# A nanobody against an MmcB family DNA repair protein

We started with a nanobody lying against a largely helical surface of its target, an MmcB family DNA repair protein from Maricaulis. No experimental measurements were used, so every structure and binding effect here is a computational prediction.

Target sequence: MSRDDVASTANPLIDDAQALTRGAARLLWHMGYSAVPEFSLPDGRRADLAALGRKGEITIIEIKSGLADFRADSKWTNYAGYCDRLYFAVSERFPRDVIPDDAGLIIADGFGGAIVRESPILKLAPARRKALTLRFARAAADRLMRVGEPSADTASTAD

Starting nanobody: QVQLQESGGGLVQAGGSLRLSCAASGSTSSIDEMGWYRQAPGKQRELVAVISSDGAGYADSVKGRFTISRDNAKNTVYLQMDSLRPEDTAVYYCNALTSRLIFLWYWGQGTQVTVSS

Backbone model:
Amino acid sequence: MSRDDVASTANPLIDDAQALTRGAARLLWHMGYSAVPEFSLPDGRRADLAALGRKGEITIIEIKSGLADFRADSKWTNYAGYCDRLYFAVSERFPRDVIPDDAGLIIADGFGGAIVRESPILKLAPARRKALTLRFARAAADRLMRVGEPSADTASTAD
Amino acid sequence: QVQLQESGGGLVQAGGSLRLSCAASGSTSSIDEMGWYRQAPGKQRELVAVISSDGAGYADSVKGRFTISRDNAKNTVYLQMDSLRPEDTAVYYCNALTSRLIFLWYWGQGTQVTVSS
Repeated sequence: MSRDDVASTANPLIDDAQALTRGAARLLWHMGYSAVPEFSLPDGRRADLAALGRKGEITIIEIKSGLADFRADSKWTNYAGYCDRLYFAVSERFPRDVIPDDAGLIIADGFGGAIVRESPILKLAPARRKALTLRFARAAADRLMRVGEPSADTASTAD
Repeated sequence: QVQLQESGGGLVQAGGSLRLSCAASGSTSSIDEMGWYRQAPGKQRELVAVISSDGAGYADSVKGRFTISRDNAKNTVYLQMDSLRPEDTAVYYCNALTSRLIFLWYWGQGTQVTVSS
């Protein structure tokens, strides 16, 4: 085997939004959650990750890859009405002290993640839980049917 | 669909080396990441190493001893395991992830690695 054929092991994982998303999703999967990326909410916002627990718990995770990204999103509290728990997922190098105390905190990289601060339990109305659960199920099923289509990644991830 | 085929497991003395291979076939262009998990008897399955276009990552317990690599021409991922210890004894599973529209996880059948003292 020539040196040119050896696959890259040269670079550590970078902490961009895609890597953080995969690490957070892997954490959620190991915890028994089912997650989808880019989940559309009824108000037109799109959560970076939405996760559904075995007992119907709805968790939203917002990925913040940098401080500018975080400061630009002053309306994160709007997610609180659509979930039981809300987390920010950030890299180890992100300044944690700017993250609001009333949300949970996940430290992640492309390998995985850990909850370092638990989210408070947010009160989710029963009717809204039912609607969001149905929305989650339809989004997952519809997207599964589109997996493998040519240009699927340029197709809308909007539900 | 993606199919994963592991090879390279076996019995090795402590301090020895072993190289696992995982060949992917099927819709391989959809794969965003490949990796290795392991499961020892009575333990939960744990992530060992991952590789993607973003680079490679490792569990703390194997850093400096294990190296993951990828041969794109063969759609194959390798795990080079050096300085093996008895606690590395486990069934090793290859894993592939597609993550664009939805998270889909594909698994190999596993290959046994046994490290004797």

Numbering runs sequentially along each chain, without an antibody scheme. The nanobody's E33, in CDR1, formed salt bridges with target R22 and R26, while its framework Y37 and W107 rested on target W29 in the same helix. CDR2 reached target N11, I14 and F111. CDR3 laid the hydrophobic run L101 to L104 across the target, with F103 nestled among target A25, A35, V36, P37 and L49.

Each trial mutated the best design so far, which we'll call the incumbent.

## I51Q and D54Y

Here was the call for I51Q with D54Y, both in CDR2: predicted binding was down. I51 had grazed target S8, and glutamine found no lasting partner. D54 had a backbone hydrogen bond to target I14 and a salt bridge with R22, though it sat near the like-charged D16. Tyrosine traded these for packing on target D16 and A19, perhaps a poor exchange. We kept neither mutation.

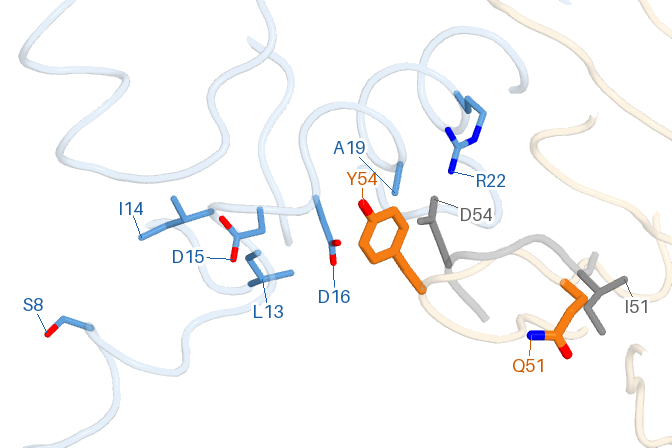
D54Y and I51Q near target S8, I14, D16, A19 and R22, with old side chains gray, new ones orange and target residues blue. Here and below, any dashes link polar atoms that lie close in one sampled model; the text counts only contacts that most of the models share.

## S99Y

For the complex, S99Y in CDR3 was predicted to reduce affinity greatly. Serine had only brushed target R22 and P37, and with tyrosine the nanobody could not be placed reliably. The ring may have been hard to fit among its existing neighbours. Serine stayed.

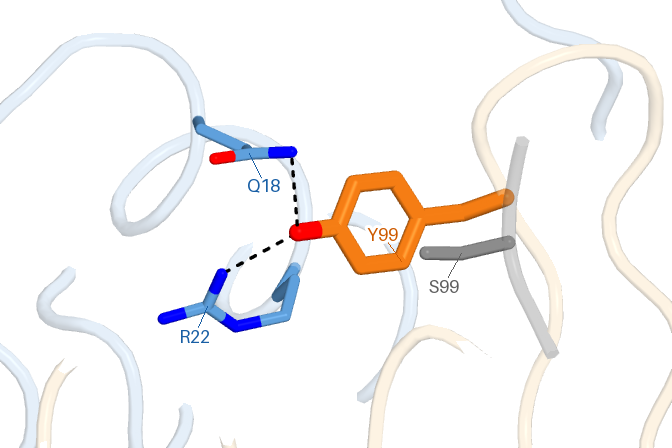
S99Y beside target Q18 and R22.

## V50T and A59N

When we introduced V50T and A59N in CDR2, we saw looser predicted binding. Position 50 still lay against target F111, and position 59 still skimmed it, so the contacts don't explain the drop. More polar side chains may suit that aromatic surface less well. Both were discarded.

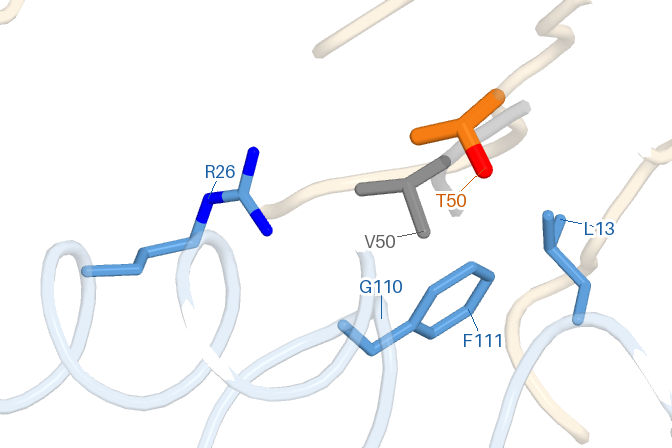
V50T with target L13, R26, G110 and F111.

## I102E and F103H

The call for I102E with F103H was that predicted binding fell sharply, leaving no dependable pose. In CDR3, I102 had leaned on target A140, and F103 had filled the hydrophobic pocket around target V36 and P37. Burying a charge or a polar ring is costly, so either mutation could have been responsible. The incumbent stood.

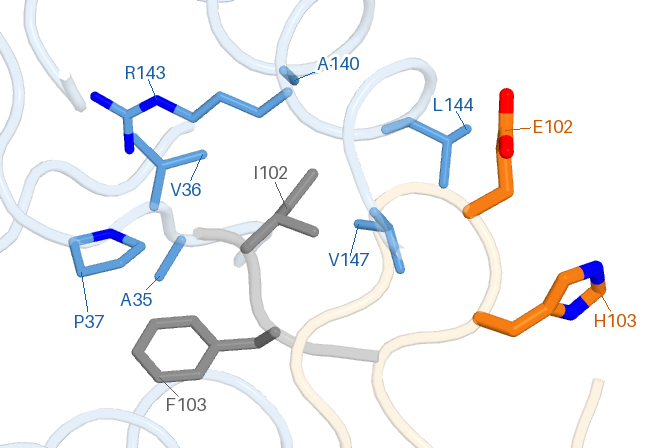
F103H and I102E laid onto the earlier design's pose, near target A35, V36, P37, A140 and R143.

## L104R

L104R alone was a strongly affinity-reducing change in the model. This CDR3 leucine had sat against L144 and V147 on a target helix, and the arginine variant found no convincing placement. A positive charge probably suited that greasy patch poorly, especially with target R143 and R146 on the same helix. We kept leucine.

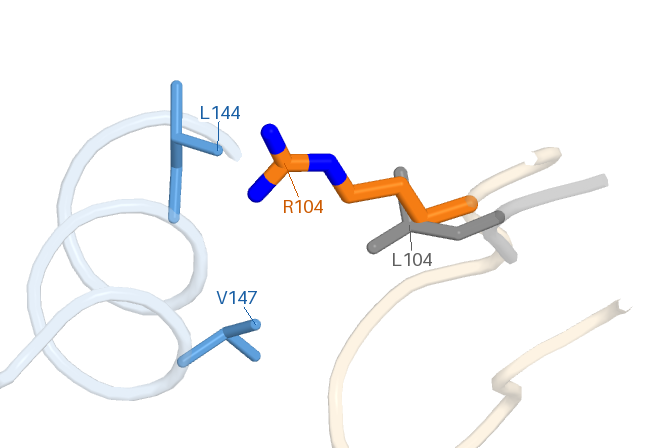
L104R beside target L144 and V147.

## G55R, F103I and L104V

With G55R, F103I and L104V introduced together, predicted binding was far looser and the pose uncertain. G55 in CDR2 had lightly touched target N11, P12 and L13. Isoleucine and valine kept CDR3 hydrophobic, but these smaller, branched side chains may have underfilled the target's pocket and its L144 and V147 patch. We couldn't separate that from the added arginine, and none was retained.

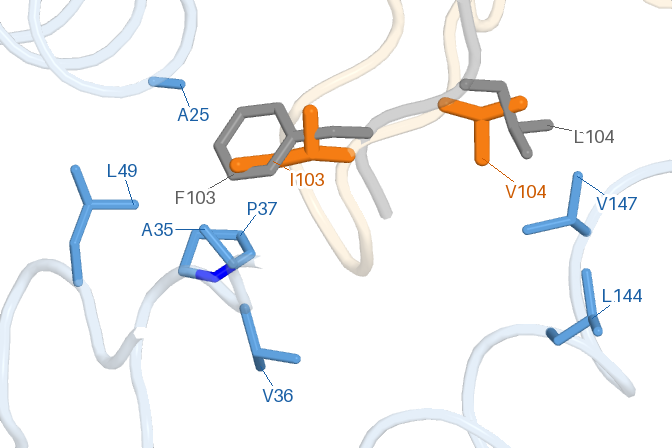
F103I and L104V among target A25, V36, P37, L49, L144 and V147.

## I102V

For I102V, the call was a decline in predicted binding. Isoleucine had contacted target A140, whereas valine, one carbon shorter, contacted target R143 instead. The extra reach apparently mattered, so isoleucine remained.

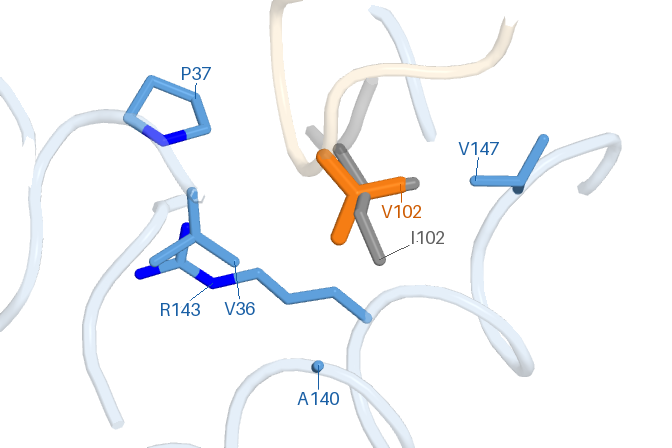
I102V near target A140, R143 and V147.

## E33Y and A56Y

The E33Y and A56Y variant was predicted to lose a great deal of affinity, and its placement was unreliable. Tyrosine at 33 removed the charge that had paired with target R22 and R26. Tyrosine at 56 added bulk where the CDR2 backbone had hydrogen-bonded to target N11. Either could have hurt, and both were dropped.

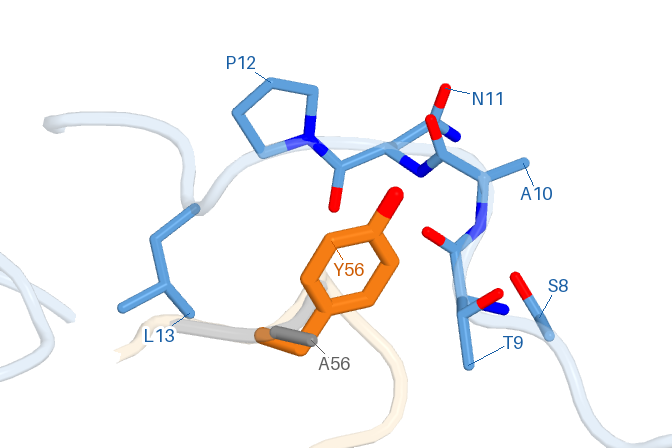
A56Y laid onto the earlier design's pose, beside the target loop from S8 to L13.

## A59T and F103M

On introducing A59T and F103M, we saw much looser predicted binding, without a trustworthy pose. A59 had made only glancing contact with target F111, while F103 had been well surrounded. Flexible methionine may be a poor substitute for a flat ring in that pocket, though threonine could share the blame. The incumbent held.

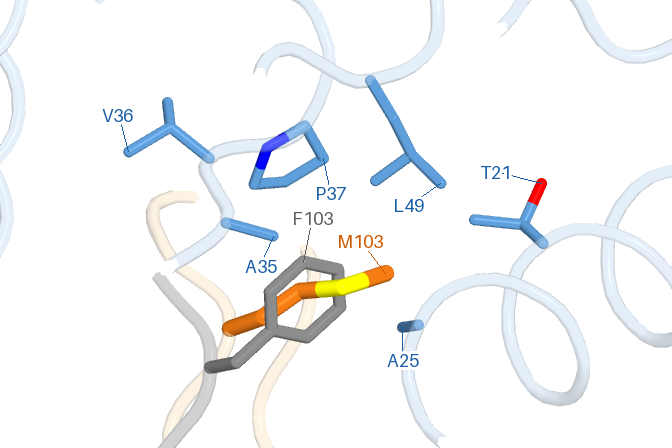
F103M among target T21, A25, A35, V36, P37 and L49.

## G55Y and W105F

Here was the call for G55Y with W105F: predicted binding was up by a large margin. Where glycine had skirted the target's N11 to L13 loop, Y55 packed against target A19 and G110 and hydrogen-bonded to the backbone of F111. In CDR3, position 105 moved from target R26 to W29, an aromatic partner for the new phenylalanine. The nanobody's S99 also settled against target R22.

Tyrosine offers both a broad surface and a hydrogen-bonding group, which plausibly helped, but neither mutation was tested alone. Both entered the new incumbent.

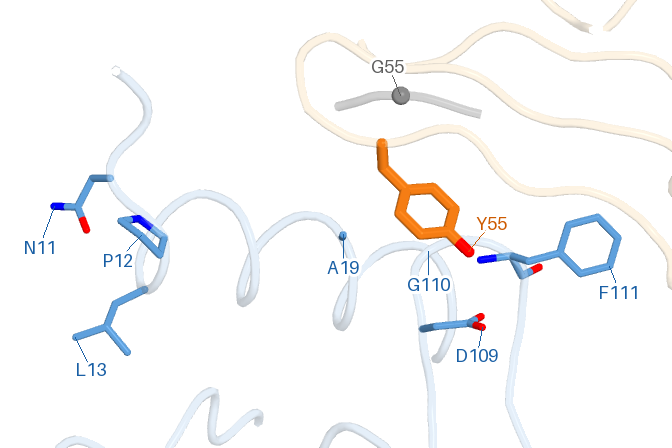
G55Y with target N11, P12, L13, A19, D109, G110 and F111.

## S99W

On this new background, S99W was predicted to reduce affinity sharply. Tryptophan kept serine's contact with target R22 and added Q18 and T21, but the nanobody shifted. Its Y37 and Y55 gained hydrogen bonds to the target, while S52 and L97 lost hold of target R22, and L47 left target R26. Fitting the ring seemed to cost more than it returned, so the incumbent was unchanged.

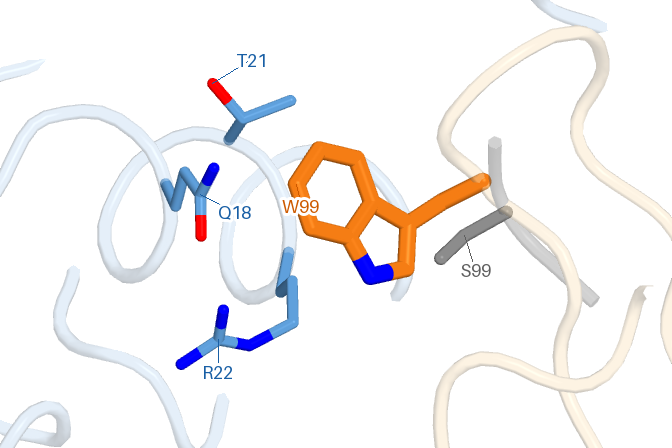
S99W against target Q18, T21 and R22.

## E33Y, A59W and F103M

When we introduced E33Y, A59W and F103M, predicted binding became far looser, with no settled pose. The variant removed the acid facing target R22 and R26, put a large ring near target F111, and took the phenyl ring out of the pocket. With so much disturbed, we couldn't single out a cause. All three were set aside.

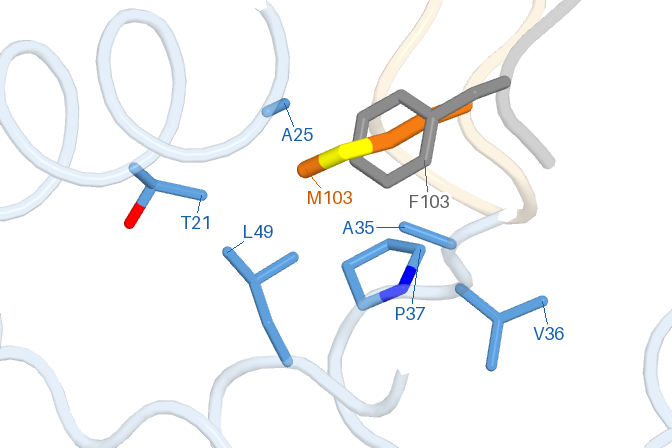
F103M in the pocket formed by target A25, A35, V36, P37 and L49.

## E33F, G57I and F105Y

The call for E33F, G57I and F105Y was a steep fall in predicted binding, again without a credible pose. Phenylalanine could not replace E33's salt bridges, a plausible cause. However, isoleucine also added bulk to CDR2 where glycine had brushed target F111, and tyrosine added a hydroxyl to the ring that had met target W29. None went forward.

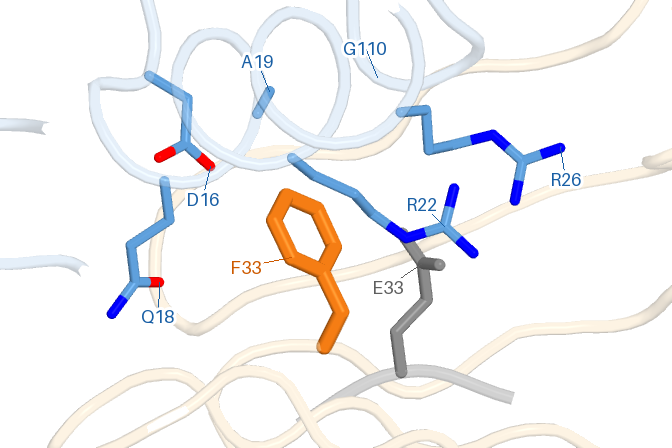
E33F near target Q18, A19, R22 and R26.

## E33D, L97F and S99W

Together, E33D, L97F and S99W were predicted to enhance affinity. The shorter aspartate preserved both salt bridges. In CDR3, L97 had contacted only target R22, whereas F97 spread across R22, A25 and R26. W99 now lay on target Q18, T21 and P37, away from R22. Elsewhere, the nanobody's Y37 gained target W29 and F103 gained T21, while L47 lost R26 and L104 lost V147.

Notice that S99W had fared badly alone. Its new neighbours may have let the ring sit differently, though we couldn't apportion the credit. All three joined the incumbent.

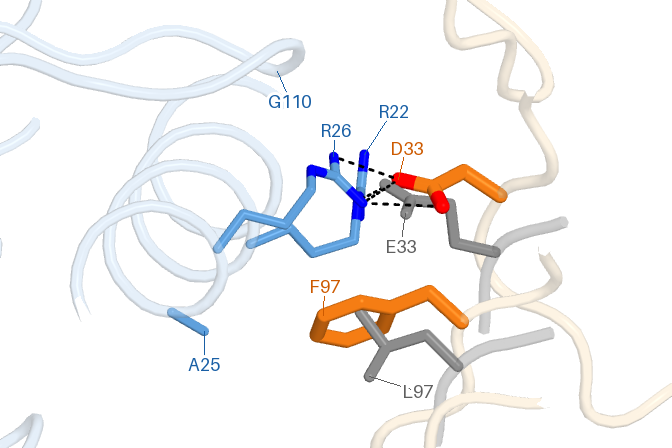
E33D and L97F with target R22, A25, R26 and G110.

## T98V

With T98V introduced, we saw tighter predicted binding. Neither threonine nor valine held a steady contact with the target, although the nanobody's D32 now packed against target R22. The effect was presumably indirect, perhaps through the shape of CDR3. Valine was carried forward.

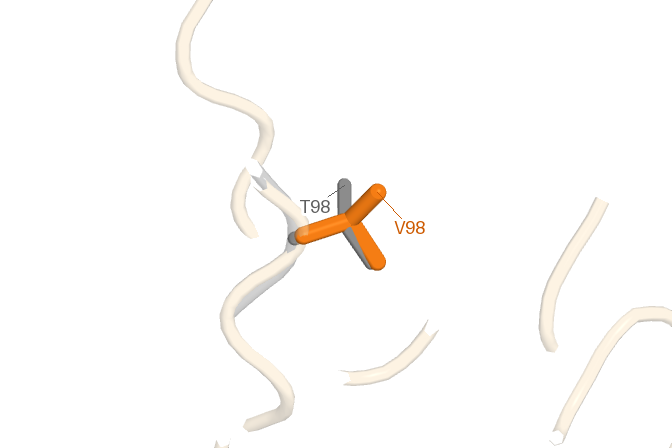
T98V, with no target residue close enough to be drawn.

## S53T, D54R and F103W

For S53T, D54R and F103W, the call was that predicted binding dropped heavily. Position 53 stayed clear of the target. D54 had by now only grazed target T9, and arginine gained a salt bridge to target D16 and a hydrogen bond to Q18, but approached the positive R22. W103 picked up target L28 while losing T21 and V36.

The nanobody shifted, with V50 and F97 both leaving target R26, although Y55 and I102 found new contacts. Charge repulsion or an oversized ring could account for this. We kept the incumbent.

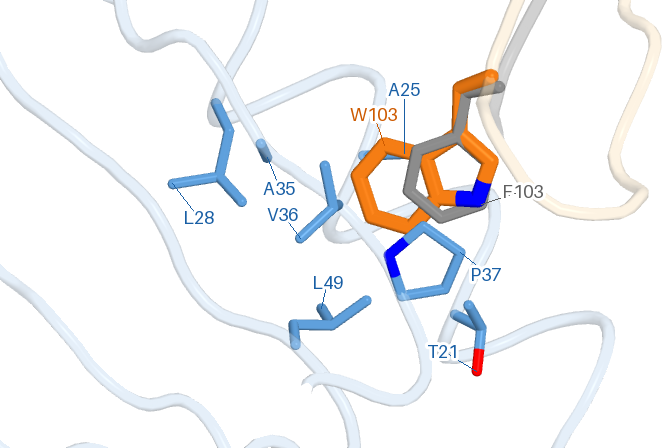
F103W among target T21, A25, L28, A35, V36, P37 and L49.

## What this target wants

The best design carried E33D, G55Y, L97F, T98V, S99W and W105F. Its interface was confidently modelled, and its predicted binding was far better than the starting design's.

Final nanobody: QVQLQESGGGLVQAGGSLRLSCAASGSTSSIDDMGWYRQAPGKQRELVAVISSDYAGYADSVKGRFTISRDNAKNTVYLQMDSLRPEDTAVYYCNAFVWRLIFLFYWGQGTQVTVSS

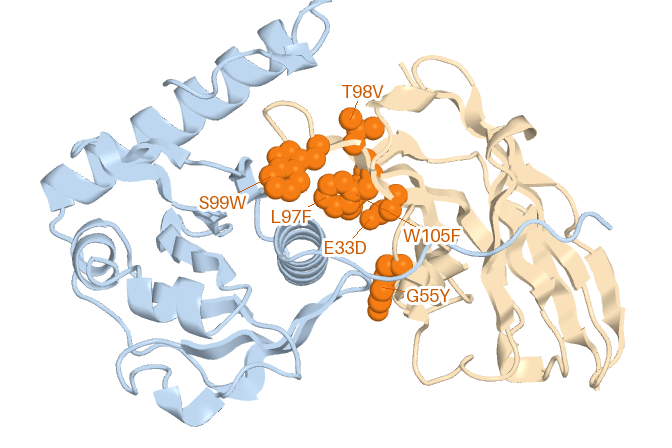
The whole final complex, with the target pale blue, the nanobody pale orange and side chains that differ from the start as orange spheres.

The predictions favored an acid at nanobody position 33, facing target R22 and R26, with F97 lying across those arginines. They favored aromatics around target W29, supplied by Y37, F105 and W107. In CDR2, they favored Y55, which ended up packed on target D109 to F111 and hydrogen-bonded to D109, with nonpolar V50 also against F111.

In CDR3, they favored phenylalanine at 103 in the pocket around target V36 and P37, and hydrophobic L101, I102 and L104 along the target helix from R143 to V147. Valine was preferred at 98, even without touching the target.

The predictions argued against charging or shortening that hydrophobic run. Every variant that replaced F103 or removed the acid at 33 fared badly, though always alongside other mutations. A large ring at 99 was favored only as tryptophan accompanied by D33 and F97, so extra bulk there is best judged together with its neighbours.